# A minibinder against a carbohydrate-binding module family 13 protein

Target, a carbohydrate-binding module family 13 protein from Glomeromycetes: MNGFPEGWFYIKSQTNNHVLEPHCLSVNSGARIVTSKQRFGFDADSQLWKYDNGYIVNKASGKVLDIEKGYIRTFHRTHLCQWDRKPLTEASNQQWTFLPGGFISPTAHKGYVIHLHGHFYRSKHDICQILLHQIKDEDGRKQTWYFEPEQSQPKILSPPIPKEYPEYFINSIKNHY

Starting binder: MSELVDALEEIKEEIVEKFRSELTKYVEENGISEEEARKIWRAFRNSVYGIELAIAIASGNEEDAEELRRRFRRRR

Here is the predicted structure of the unmutated complex.
């Protein structure tokens, strides 16, 4: 009905099949959203999203896809981040609609879409920044996205866990709650 | 303070990628379950929070810094 999958899914670029996530495992509000190579294992949670009442929610952080600056002055070339979910009455910069043709757009301003931009300058890795941009006829692949549900990824099969974990490793786990 | 923020962002990226590499290697070589690896990965986030606090302070973003201090206190 709304074009988003049920449950958790990757948001993938038609340009290069990279996926949206907060930069560098961040769970902080204000962290920039970038594209990165897709991951499938224990570290995939930051690359998984769900659609809930207009919000796009990150699995790892619990935060939502957000238009930086928090207002509707102009959306052109505005960066995207994650932020704490706002109540619906204040959340116009956190409400998203999937449009025919593969565009992800602010619900309030459907002439603007999520656009794949250039390399993220501070990173040594193959990641790109994203921003809002007016729809351009010639930029369709940079502005179009598709979804891959979490269930489509192969699971890593493991033997039973050995009793012989090093004590320092086990102690590291115990101390992080 | 732009240079310090850039350096801290780079350090954060390096630590995350190194831990990802080491945990991936351990999982492949020792075959622990994905669920257990995910618990270890989530526990690692505390190191990332500390770097993010340093970045917020260096950036002059007192709102972010105060929110992160609150989250550190509530974890334990």

All structures and binding outcomes described here were estimated by computation, and none was measured.

## Lysine in place of Arg38

Lysine in place of the binder's Arg38 was predicted to be neutral for affinity, so the starting design stayed. In the second helix, both side chains packed against the target's Phe42 and formed a salt bridge with its Asp45. Either long, positive residue apparently served.

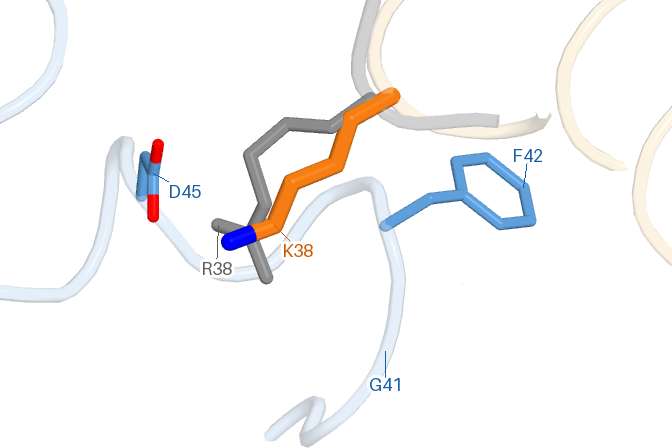
Lysine in place of Arg38 near the target's Gly41, Phe42 and Asp45, with the old side chain gray, the new one orange and target residues blue. Dashes in these pictures mark polar contacts in a single prediction; the text goes by what most predictions agree on, which may be fewer bonds.

## Methionine in place of Ala37

Introducing methionine in place of the binder's Ala37 lowered predicted affinity, and the mutant was dropped. Alanine had rested against the target's Phe42, whereas the mutant could not be placed reliably on the target. There may have been too little room for a longer side chain.

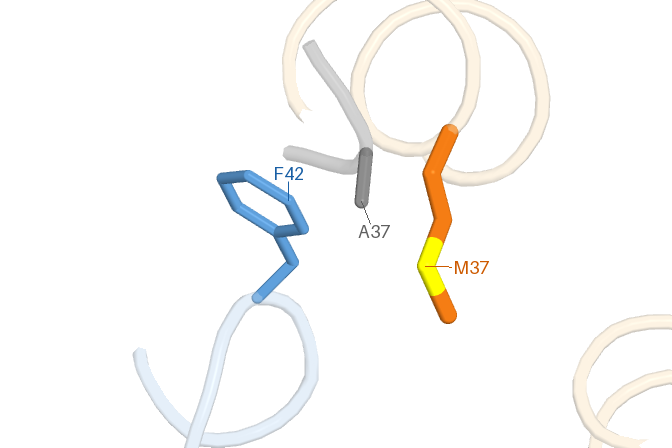
Methionine in place of Ala37, with the target's Phe42.

## Lysine in place of Asp64

The mutant with lysine in place of Asp64 was predicted to enhance affinity and became the best design so far. In the binder's third helix, aspartate had only grazed the target's Asn28 and Ser29. Lysine hydrogen-bonded to the Ser29 backbone, probably because it could reach farther and donate to a carbonyl. This came despite the loss of a salt bridge between the binder's Arg42 and the target's Asp45.

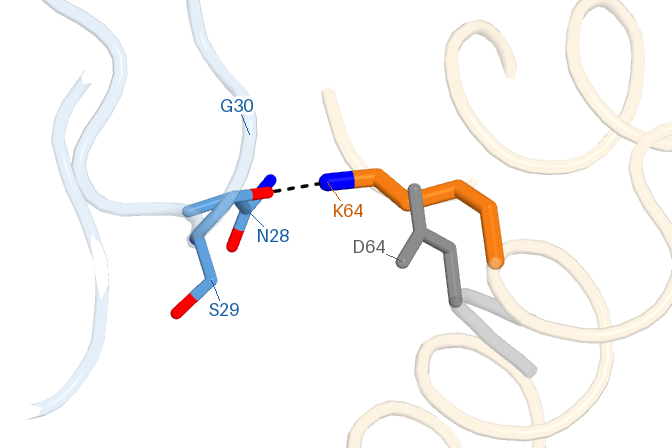
Lysine in place of Asp64, with the target's Asn28, Ser29 and Gly30.

## Tyrosine in place of Arg20

With tyrosine in place of the binder's Arg20, binding was expected to fall far below that of the best design so far, and arginine stayed. From the first helix, it had packed against the target's Leu25, Arg39, Phe42 and Asp43 and formed a salt bridge with Asp43. The mutant had no dependable binding pose. A rigid, neutral ring probably could not replace that flexible, charged side chain, even though arginine sat close to the like-charged Arg39.

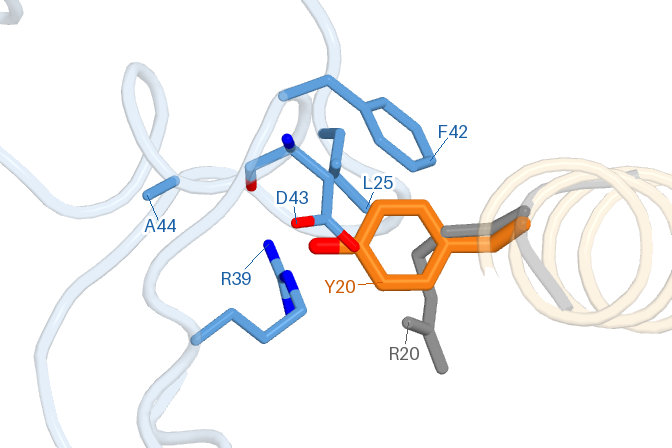
Tyrosine in place of Arg20, overlaid on the earlier design's pose, with the target's Leu25, Arg39, Phe42 and Asp43.

## Tyrosine in place of Glu52

Tyrosine in place of the binder's Glu52 sharply reduced predicted affinity and was discarded. The glutamate, in the second helix, had hydrogen-bonded to Ser26 and Asn28 in a target loop. The mutant's position on the target was uncertain, but a bulky ring seemed a poor substitute for a carboxylate accepting those bonds.

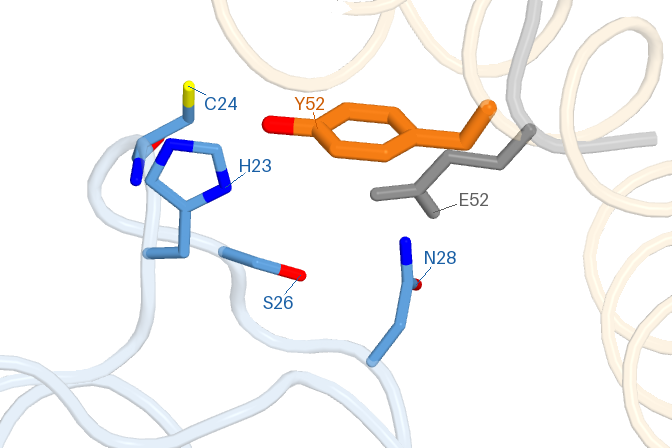
Tyrosine in place of Glu52, with the target's His23, Cys24, Ser26 and Asn28.

## Aspartate in place of Arg71

Introducing aspartate in place of the binder's Arg71 raised predicted affinity, and the replacement was carried forward. Arginine had held a positive charge on the third helix close to the target's Lys63. Aspartate made only slight contact with Lys63 and Asn28, so relief of repulsion was a likely explanation. The binder's Phe19 and Glu22 also gained packing on the target's Tyr168, as did its Tyr26 on Tyr165.

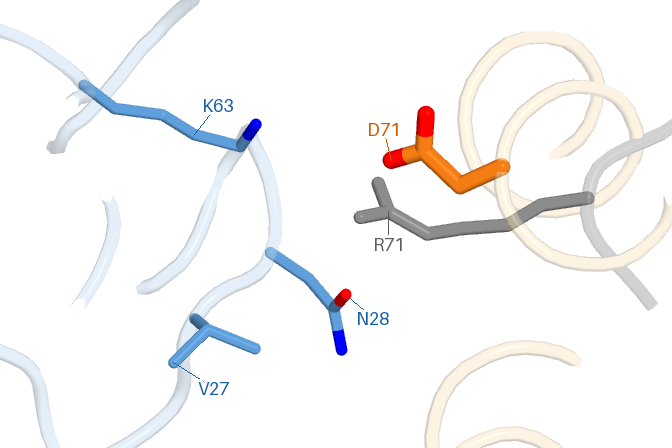
Aspartate in place of Arg71, with the target's Val27, Asn28 and Lys63.

## Arginine in place of Lys12

The mutant with arginine in place of Lys12 was predicted to preserve affinity and was not adopted. Arginine kept the first helix's packing on the target's Cys24 and added a hydrogen bond to its His23. The binder's Glu13, however, lost a hydrogen bond to the target's Lys124 backbone, and such gains and losses may have cancelled.

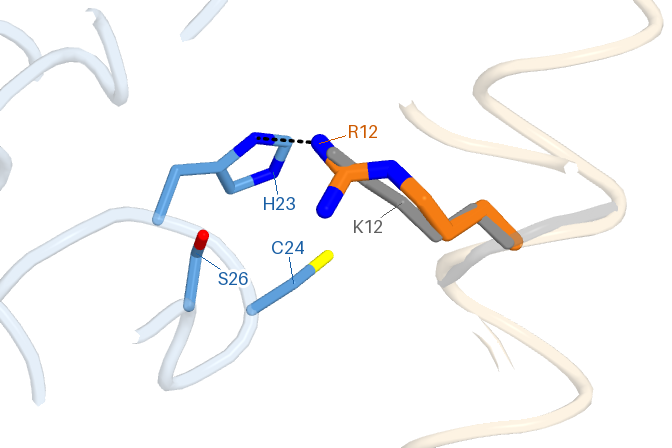
Arginine in place of Lys12, with the target's His23, Cys24 and Ser26.

## Valine in place of Ala37

With valine in place of the binder's Ala37, binding was expected to decrease, so alanine stayed. Valine still packed on the target's Phe42, but the binder's Phe19 lost contact with the target's Tyr168 and Phe169. Together with the methionine result, this suggested a tight spot. Branched valine is also less suited to a helix.

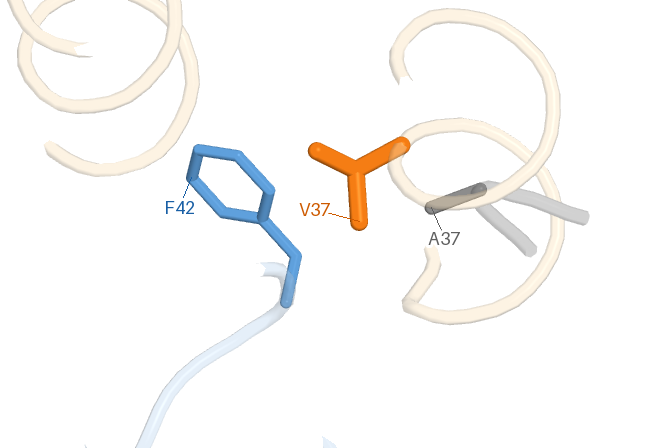
Valine in place of Ala37, with the target's Phe42.

## Valine in place of Ala43

Valine in place of the binder's Ala43 left predicted affinity about the same and was not kept. Alanine, in the second helix, had packed on the target's Ser172 and His176, while valine made no lasting contact. Packing on the target's Tyr168 and Phe169 also diminished. The contacts did not explain why these losses were tolerated.

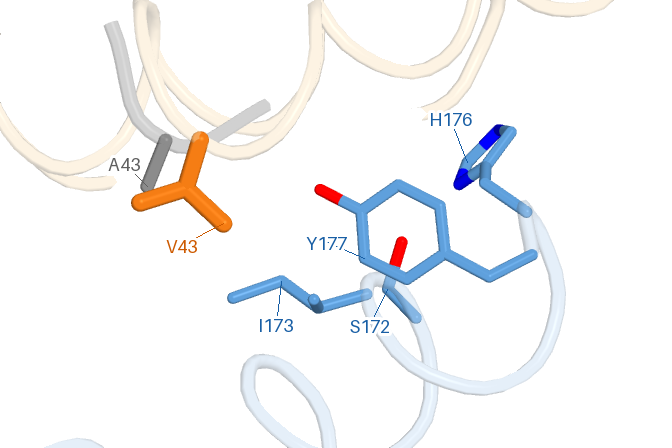
Valine in place of Ala43, with the target's Ser172, Ile173, His176 and Tyr177.

## Arginine in place of Lys12 and aspartate in place of Asn61

Introducing arginine in place of the binder's Lys12 together with aspartate in place of its Asn61 raised predicted affinity, giving a new best design so far. Arg12 again hydrogen-bonded to the target's His23, and the binder's Lys64 gained a bond to the target's Gly30 backbone. Position 61, in a loop, had no consistent target contact before or after. Since arginine alone had been neutral, aspartate appeared to contribute, but it was never tried alone and its role was not evident from the contacts.

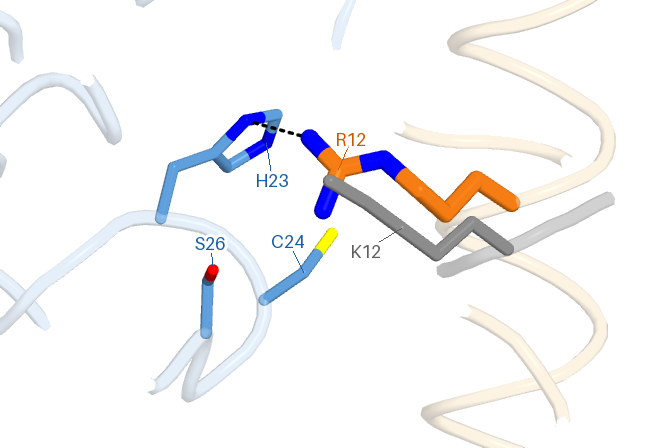
Arginine in place of Lys12 in the double mutant, with the target's His23, Cys24 and Ser26.

## Aspartate in place of Glu10

The mutant with aspartate in place of Glu10 was predicted to retain about the same affinity and was set aside. Shortening this acid in the binder's first helix moved its salt bridge from the target's Lys124 to its Arg122. One positive partner seemed as useful as the other.

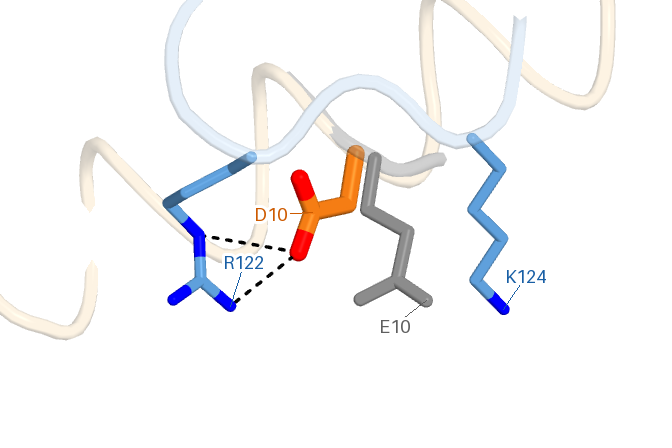
Aspartate in place of Glu10, with the target's Arg122 and Lys124.

## Serine in place of Tyr49

With serine in place of the binder's Tyr49, binding was expected to weaken, and tyrosine stayed. It had no persistent target contact in the best design so far, and serine merely brushed the target's Asn28. Other contacts rearranged, including loss of the salt bridge from the binder's Arg38 to the target's Asp45. Tyrosine may have helped indirectly by supporting the second helix.

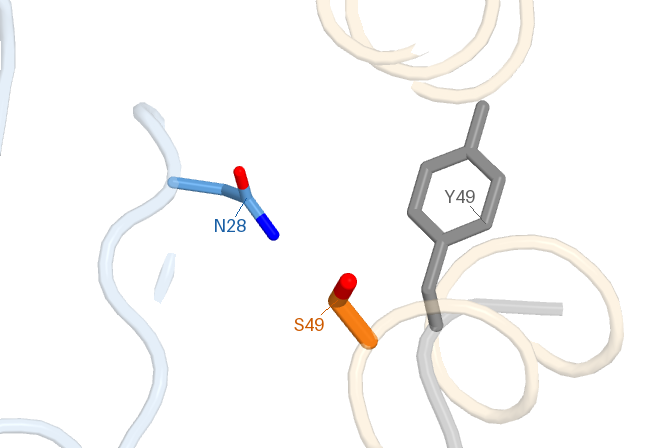
Serine in place of Tyr49, with the target's Asn28.

## Glutamate in place of Asp6

Glutamate in place of the binder's Asp6 was neutral for predicted affinity and was not carried forward. Near the start of the first helix, both acids formed a salt bridge with the target's Arg122, although only aspartate also packed against it. The exact length seemed to matter little.

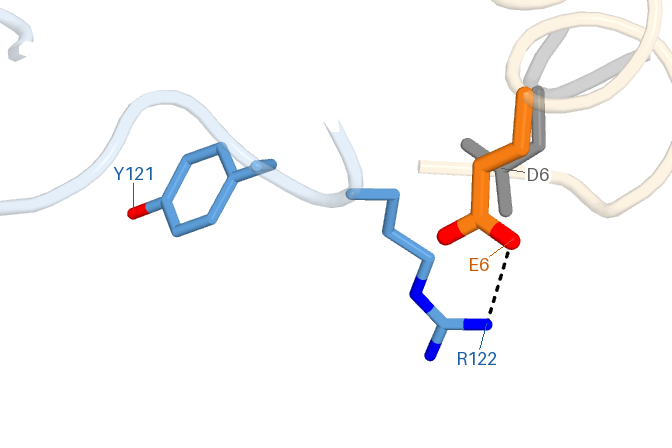
Glutamate in place of Asp6, with the target's Tyr121 and Arg122.

## Glycine in place of Glu67

Introducing glycine in place of the binder's Glu67 raised predicted affinity, and this mutant became the best design so far. Glutamate had packed on the target's Ser29 and Trp83 but lay near its negatively charged Asp84. Glycine scarcely touched the target, while the binder's Arg70 gained a salt bridge with Asp84. Removing both charge and bulk probably let the third helix settle more favorably.

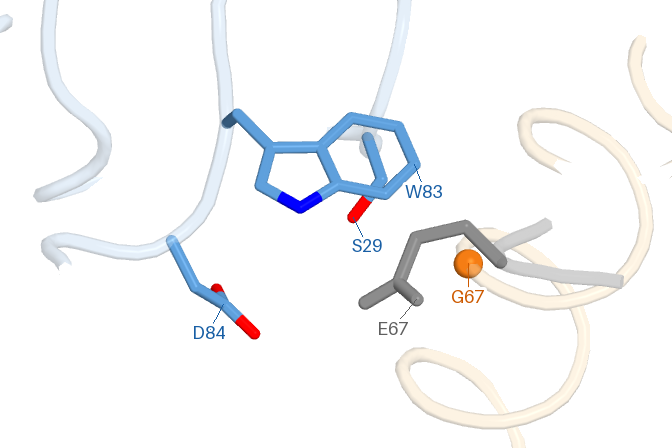
Glycine in place of Glu67, with the target's Ser29, Trp83 and Asp84.

## Alanine in place of Glu52

The mutant with alanine in place of the binder's Glu52 was predicted to lower affinity and was dropped. Alanine lost the hydrogen bonds to the target's Ser26 and Asn28, keeping only a faint contact with Asn28. Because a small residue also fared poorly, the polar bonds themselves appeared important.

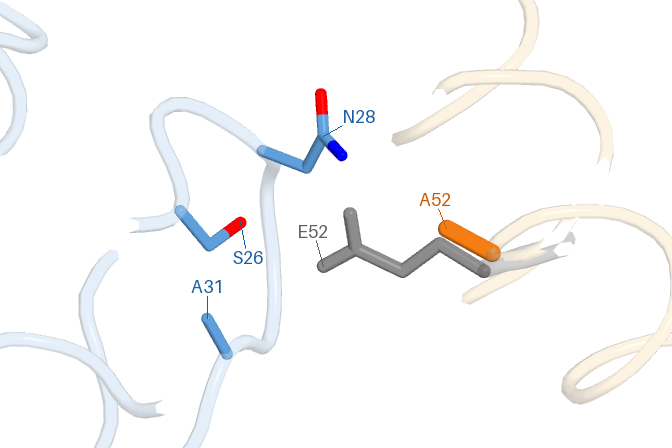
Alanine in place of Glu52, with the target's Ser26, Asn28 and Ala31.

## Lysine in place of Arg38

With lysine in place of the binder's Arg38, now in the best design so far, binding was expected to stay level, and arginine remained. Lysine kept the contacts with the target's Phe42 and Asp45 but lacked arginine's hydrogen bond to the Gly41 backbone. That bond seemed dispensable.

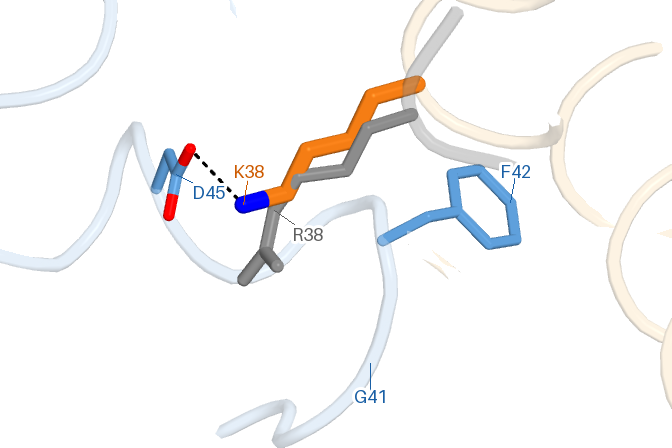
Lysine in place of Arg38, with the target's Gly41, Phe42 and Asp45.

## Tyrosine in place of Glu52

Tyrosine in place of the binder's Glu52 again greatly reduced predicted affinity and was discarded. It packed on the target's Asn28 and Ala31 and hydrogen-bonded to the Ala31 backbone, but glutamate's bonds to Ser26 and Asn28 were gone. The binder also shifted, losing contacts with the target's Tyr168 and Phe169. Accommodating the ring probably added to the cost of losing the carboxylate.

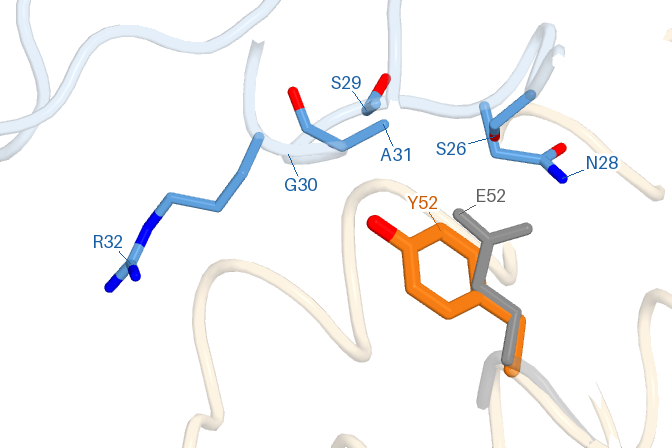
Tyrosine in place of Glu52, with the target's loop from Ser26 to Arg32.

## Tryptophan in place of Gly67

Introducing tryptophan in place of the binder's Gly67 lowered predicted affinity by a large margin, so glycine stayed. The ring packed on the target's Trp83 and Asp84, but the binder's Glu22 lost its hydrogen bond to the target's Tyr168, and its Ile40 lost contact with Ile173. With glycine outperforming both glutamate and tryptophan, this position appeared to have little room.

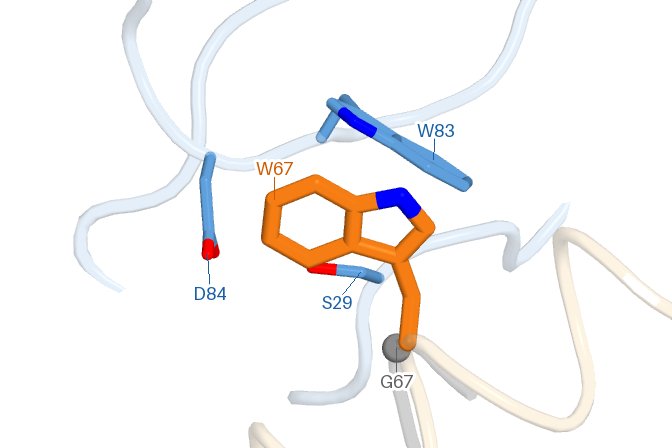
Tryptophan in place of Gly67, with the target's Ser29, Trp83 and Asp84.

## The final design

The best design overall carried Arg12, Asp61, Lys64, Gly67 and Asp71. It was predicted to bind far better than the starting binder, with a confidently modelled interface.

Final binder: MSELVDALEEIREEIVEKFRSELTKYVEENGISEEEARKIWRAFRNSVYGIELAIAIASGDEEKAEGLRRDFRRRR

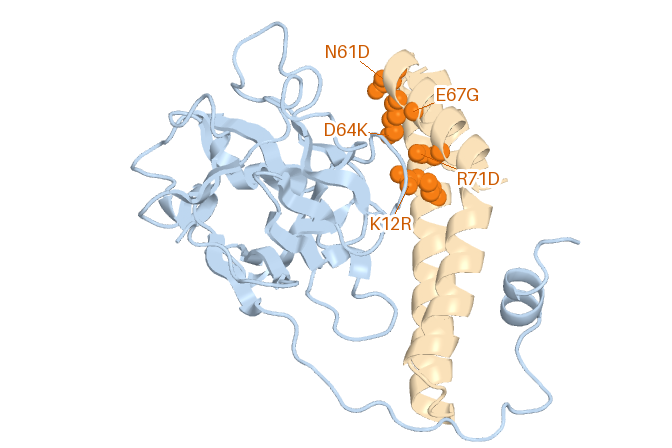
The whole final complex, with the target pale blue, the binder pale orange and the side chains that differed from the start as orange spheres.

## What this target wanted from a binder

The predictions favored a hydrophobic surface around the target's Phe42, formed by the binder's Leu23, Val27, Ala37 and Trp41, with position 37 kept small. The binder's Phe19, Leu23, Tyr26 and Ile40 covered the target's Tyr165, Tyr168, Phe169 and Ile173. Of these binder positions, only 37 was varied.

The clearest polar preferences were the binder's Arg20, paired with the target's Asp43, and its Glu52, bonded to the target's Ser26 and Asn28. Either arginine or lysine at binder position 38 suited the target's Asp45, and either acid at 6 or 10 suited its Arg122 and Lys124 region. On the third helix, the predictions favored lysine at 64 by the target's Ser29 and Gly30, glycine at 67 near its Trp83 and Asp84, and aspartate at 71, which ultimately formed a salt bridge with its Lys63. Arg12 and Asp61 showed a benefit as a pair.

The predictions argued against tyrosine at binder positions 20 and 52, alanine at 52, larger residues at 37, serine at 49, arginine at 71, and acid or bulk at 67.